Side-chain swaps in a minibinder against a putative bacterial transcriptional regulator

The starting design is a 77-residue minibinder that lays two helices against its target, a putative transcriptional regulator from bacteria.

Target sequence: MTGDPSAPDPSSTGPAGTGTASALDALRIDAGSDRPPFEQVRIGVIDLIESGELLTGERLPTVRALASRLGVAANTVARSYRELEAAGVIETRGRQGSFIRAGRHDALDAGFAAATAYVETARELGLDDSVIVEMLNRVLGRT

Starting design: SAEMRRFERVNARVYPEELGKLEDALDASKDPERRALLIKLIPQLGELFKAIYDAYKARDERRQALEAKFGRRDRAQ

On the binder's first helix, Val10, Val14 and Glu18 face the target's stretch from Met135 to Gly141. The second helix sets Leu41, Leu45 and Leu48 around target Tyr118, then runs on to place Phe70 against target Arg42, Ile46 and Ala87. All structures and binding outcomes here are computed, with no experiment behind them. Swapped residues always belong to the binder.

1. Val10Arg replaces a first-helix valine that rests against target Val139 and Gly141. With this swap built in, the target is predicted to find the binder a tighter partner. Arg10 keeps the Gly141 contact and hydrogen-bonds to the backbone of target Val139, something valine's side chain cannot do, which probably explains the gain. This variant becomes the running best.

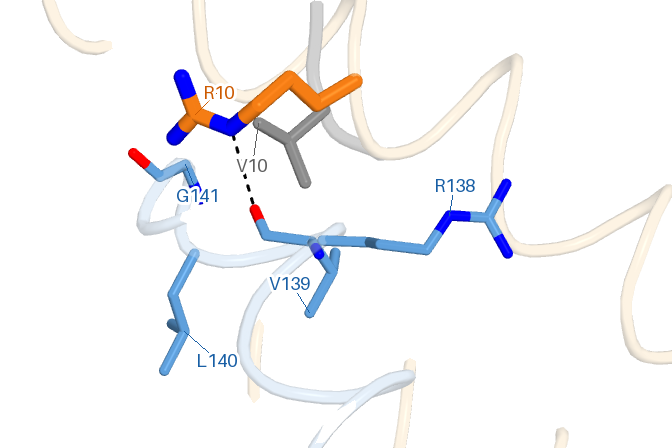
Val10Arg beside target Arg138, Val139, Leu140 and Gly141, with the old side chain gray, the new one orange and target residues blue. Here and below, any dashes link polar atoms that lie close in one sampled model; the description keeps to bonds found in a majority of the models.

2. Tyr56Glu puts an acid on the second helix where tyrosine leans on target Leu140. As I read the prediction, this is a large loss for binding. The variant cannot be placed reliably on the target and is set aside. A charge may be a poor substitute for a ring beside leucine.

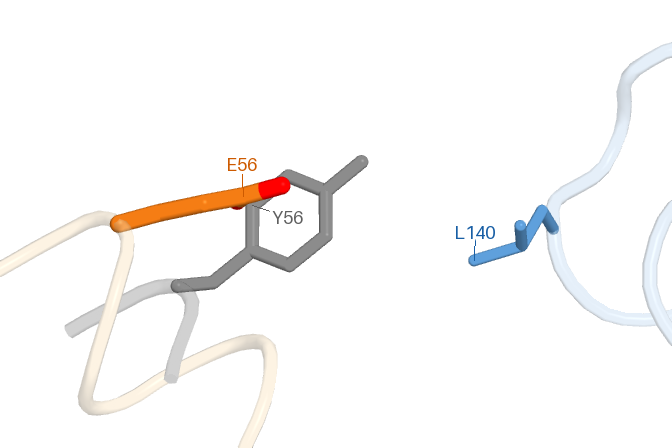
Tyr56Glu beside target Leu140.

3. Asn11Phe changes a first-helix residue that only grazes target Val139. Compared with the running best, its predicted binding is judged better. Phe11 also just grazes that valine, while binder Leu48 gains contact with target Ala114 and the binder's tail loses some contacts. The cause is unclear, but the swap is carried forward.

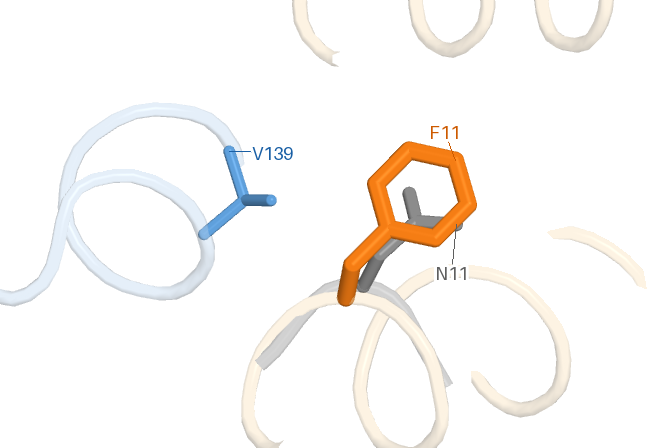
Asn11Phe beside target Val139.

4. Arg10Tyr removes the arginine, which now hydrogen-bonds to the backbone of target Val139 and Leu140. The target is expected to find this a far looser partner. No dependable pose emerges, perhaps because a rigid ring cannot reproduce arginine's reach to both backbone groups. Arg10 stays.

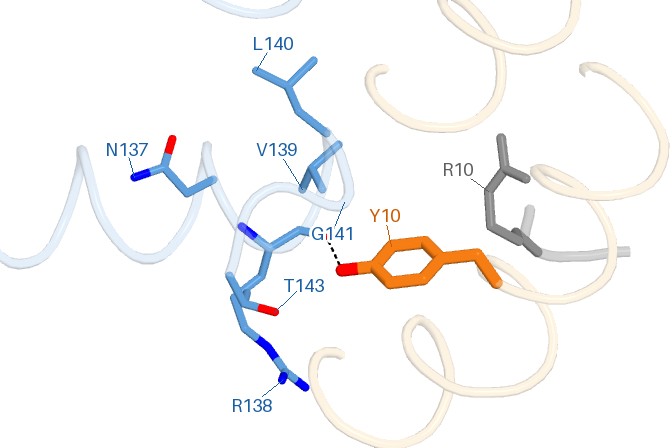
Arg10Tyr with target residues Asn137 through Gly141 and Thr143.

5. Tyr56Met offers a flexible, nonpolar side chain where tyrosine meets target Leu140. I see this as a non-event for predicted binding. Met56 only brushes that leucine, while binder Phe11 settles against target Val139. The ring seems dispensable when its replacement is nonpolar. The running best is unchanged.

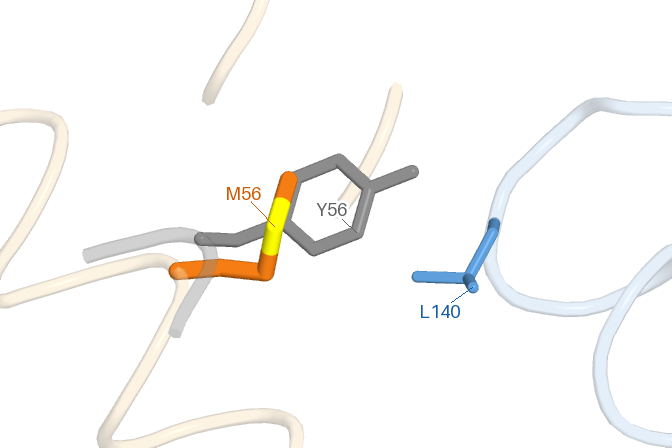
Tyr56Met beside target Leu140.

6. Leu41Pro alters a second-helix leucine nestled among target Tyr118, Thr121, Ala122 and Leu125. Against the running best, its computed binding is far worse. The variant has no trustworthy pose and is dropped. Proline probably both empties a hydrophobic hollow and disturbs the helix, since it lacks a backbone amide hydrogen.

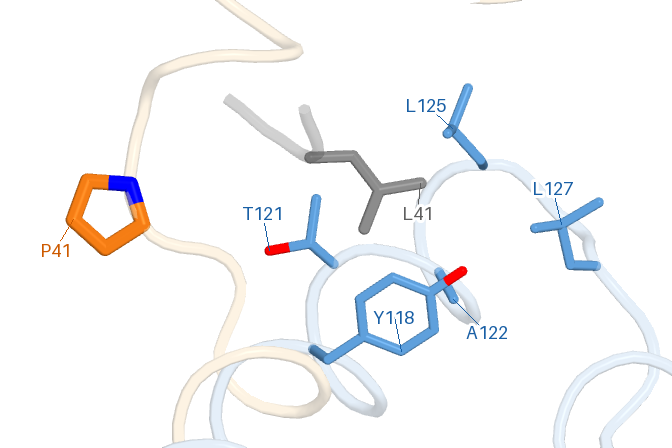
Leu41Pro laid onto the earlier design's pose, with target Tyr118, Thr121, Ala122, Leu125 and Leu127.

7. Lys40Arg, Ala55Ile, Tyr56Met and Glu67Asp arrive together on the second helix. Lys40 touches target Thr121 and Tyr56 touches target Leu140, while the other two have no steady partner. With all four, the binder is predicted to be a tighter partner. Arg40 forms a salt bridge with target Glu124, Ile55 reaches target Ala107, Met56 skims Leu140, and Asp67 stays free. Binder Arg59 also gains a hydrogen bond to the backbone of target Glu50. The new charge pair and nonpolar contact may both help, though neither is tested alone. All four swaps enter the running best.

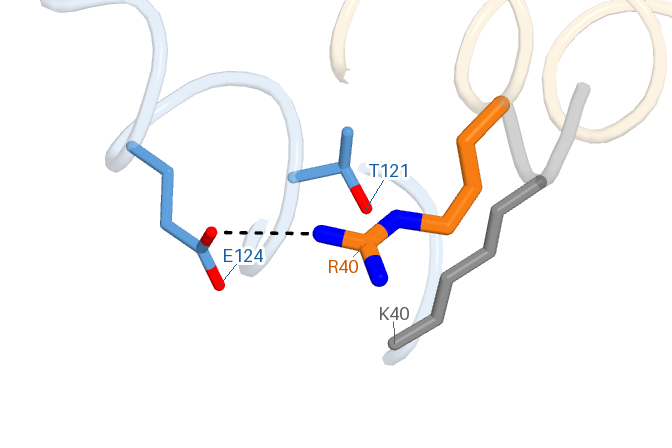
Lys40Arg with target Thr121 and Glu124.

8. Met4Phe, Leu38Ile, Arg40Lys and Arg62Ile are combined. Met4 has no steady contact, Leu38 touches target Leu125, Arg40 pairs with target Glu124, and Arg62 hydrogen-bonds to the backbone of target Val89. To my eye, the set is a loss for modelled binding. Phe4 stays free, Ile38 keeps its partner, Lys40 returns to target Thr121, and Ile62 meets target Arg104. Losing two polar links is a plausible cause, but the effects cannot be separated. None is kept.

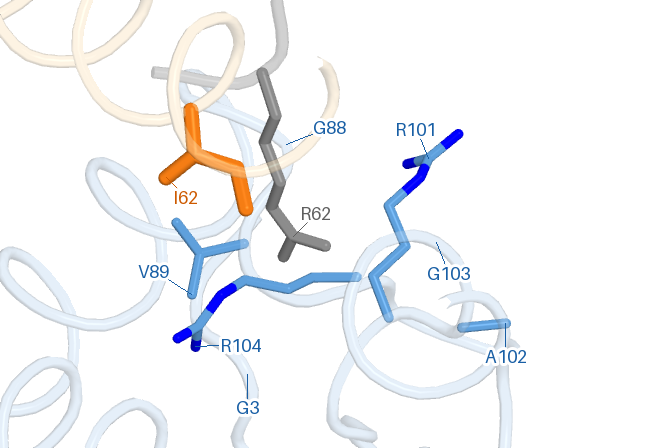
Arg62Ile near target Gly88, Val89 and Arg101 through Arg104.

9. Arg63Ile replaces a second-helix arginine lying against target Glu50. Its predicted binding is judged equivalent to that of the running best. Ile63 makes no lasting contact, and binder Arg59 loses its hydrogen bond to Glu50, suggesting that these contacts contribute little. The swap is not adopted.

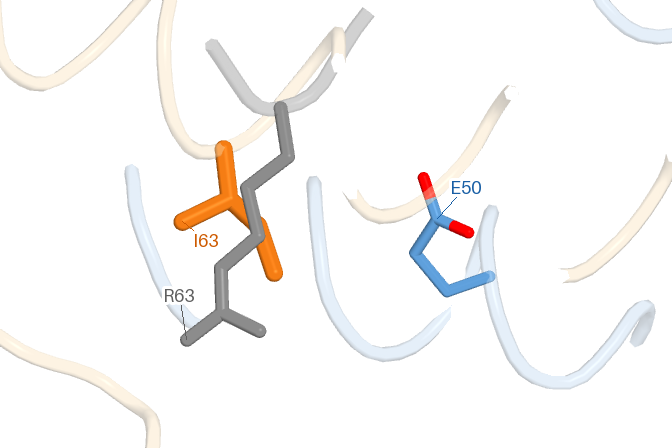
Arg63Ile beside target Glu50.

10. Leu38Ile, Arg40Lys, Met56Glu and Lys69Phe change residues that respectively touch target Leu125, pair with Glu124, skim Leu140 and rest on Ala87. The target is expected to find this variant a looser partner. Ile38 keeps its contact, Lys40 trades the salt bridge for target Thr121, Glu56 lies against Leu140, and Phe69 adds target Ala86. The lost bridge or the acid beside leucine could be responsible, although Glu56 does permit a bound pose here. The running best stands.

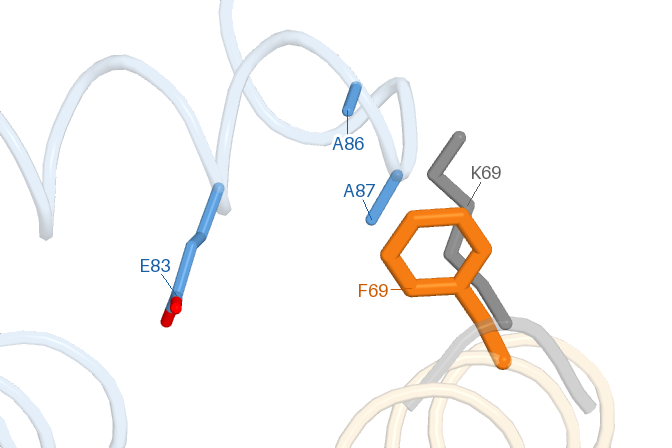
Lys69Phe with target Glu83, Ala86 and Ala87.

11. Ala65Arg lengthens a second-helix residue that has no steady target contact. As I see it, predicted binding is essentially unaffected. Arg65 finds no partner either, probably because this position lies outside the interface. Alanine is retained.

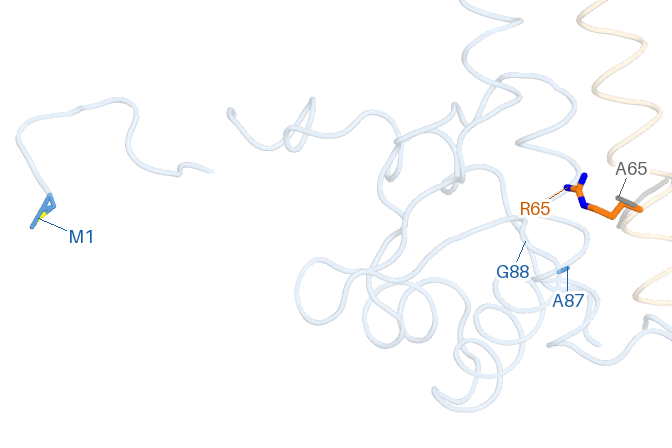
Ala65Arg with target Met1, Ala87 and Gly88.

12. Arg10Met, Leu37Trp, Ala51Ser and Arg59Ile span both helices. Arg10 bonds to the backbone of target Val139 and Leu140, Leu37 touches target Glu124 and Leu125, Ala51 grazes target Ala110, Gly111 and Ala114, and Arg59 bonds to the backbone of target Glu50. Beside the running best, computed binding is judged far worse. With no reliable pose, the variant is discarded. Losing Arg10 is a reasonable suspect given variant 4, but the bulky tryptophan or the other swaps may contribute.

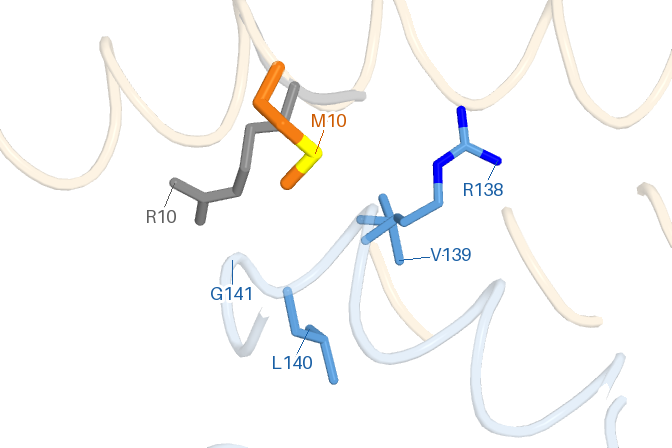
Arg10Met laid onto the earlier design's pose, with target Arg138 through Gly141.

13. Arg63Glu reverses the charge of the residue touching target Glu50. The target is predicted to find its partner about unchanged. Glu63 has no steady contact, the pose shifts, and binder Arg62 forms a salt bridge with Glu50, possibly compensating. The swap is left out.

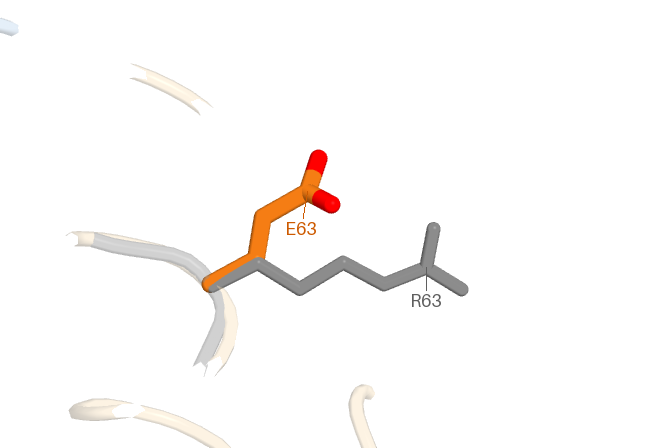
Arg63Glu with the old binder laid onto the new pose and no target residue near enough to draw.

14. Glu18Asp shortens a first-helix acid that lies against target Met135 and forms a salt bridge with target Arg138. I read this as a large loss for predicted binding. No convincing pose is found. Since the charge is preserved, glutamate's extra carbon probably supplies necessary reach and packing, and aspartate is also less suited to helices. Glu18 stays.

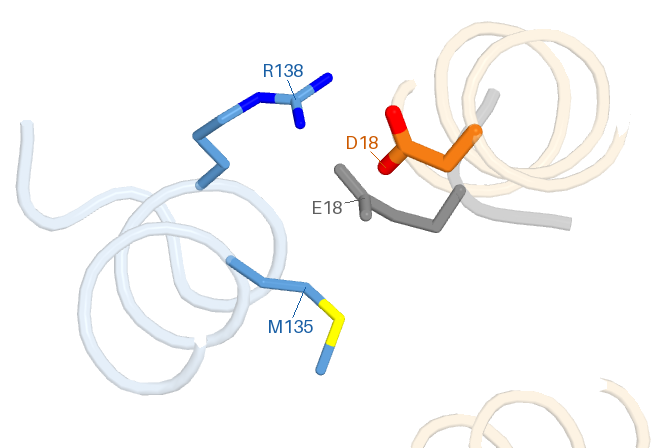
Glu18Asp laid onto the earlier design's pose, with target Met135 and Arg138.

15. Leu48Ile reshapes a second-helix side chain seated on target Ala114, Ala115 and Tyr118. Weighed against the running best, its modelled binding is far worse. Ile48 touches the same residues, so the contacts do not explain the drop. Branching nearer the backbone may spoil a close fit. Leucine is kept.

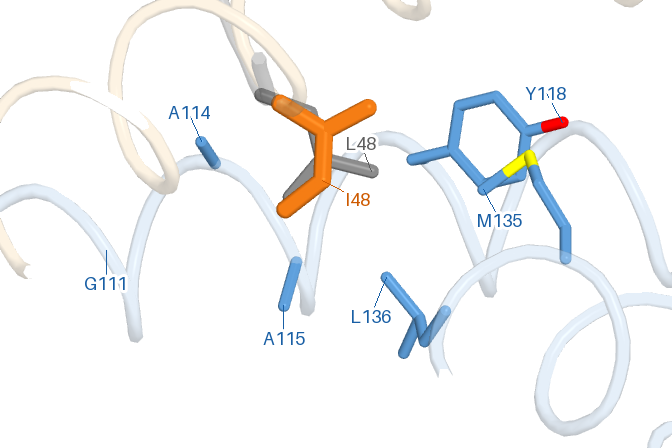
Leu48Ile among target Gly111, Ala114, Ala115, Tyr118, Met135 and Leu136.

16. Phe70Asp puts a small acid late in the second helix, where the ring touches target Arg42, Glu83 and Ala87. The target is expected to hold this variant about as tightly as the running best. Asp70 has no steady contact and the pose shifts, which suggests that this end of the interface is adaptable. The swap is not carried forward.

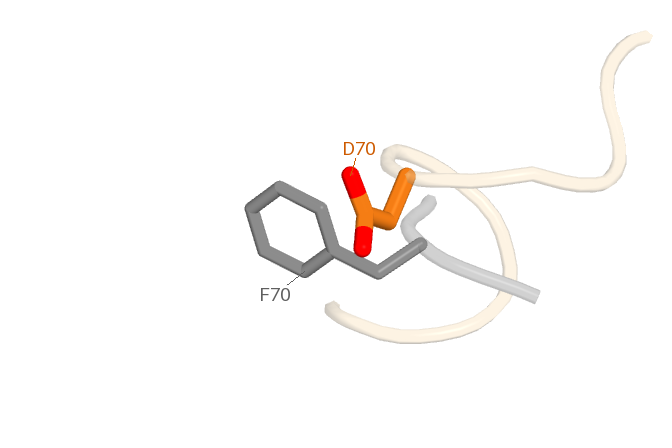
Phe70Asp with the old binder laid onto the new pose and no target residue near enough to draw.

The overall best is variant 7, which carries Val10Arg, Asn11Phe, Lys40Arg, Ala55Ile, Tyr56Met and Glu67Asp. It is predicted to bind far better than the starting design, with a confidently modelled interface.

Final design: SAEMRRFERRFARVYPEELGKLEDALDASKDPERRALLIRLIPQLGELFKAIYDIMKARDERRQALDAKFGRRDRAQ

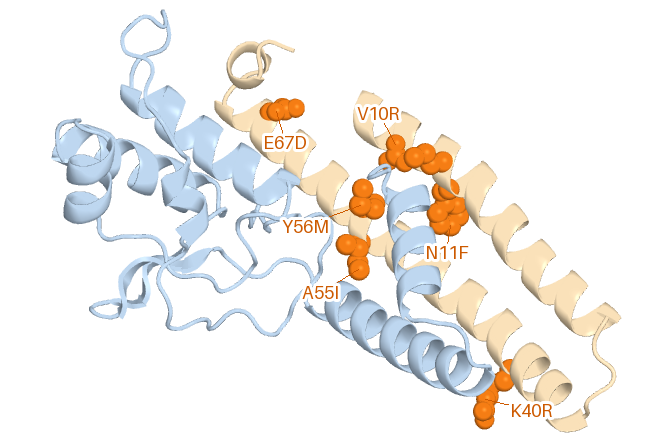
The whole final complex, with the target pale blue, the binder pale orange and side chains that differ from the start as orange spheres.

Against this target, the predictions favor leucines at binder positions 41 and 48, fitted around target Tyr118. On the first helix they favor Arg10 for the backbone of target Val139 and Leu140, phenylalanine over asparagine at 11, and Glu18 to reach target Arg138. Binder Arg40 facing target Glu124 and Ile55 facing target Ala107 are supported only as part of a group. Binder position 56 accepts tyrosine or methionine, while 63, 65 and 70 tolerate the swaps tried.

The predictions argue against proline at binder position 41, tyrosine at 10 and glutamate at 56. They also disfavor the seemingly mild Glu18Asp and Leu48Ile, where side-chain length and shape appear to matter even when charge or hydrophobicity is preserved.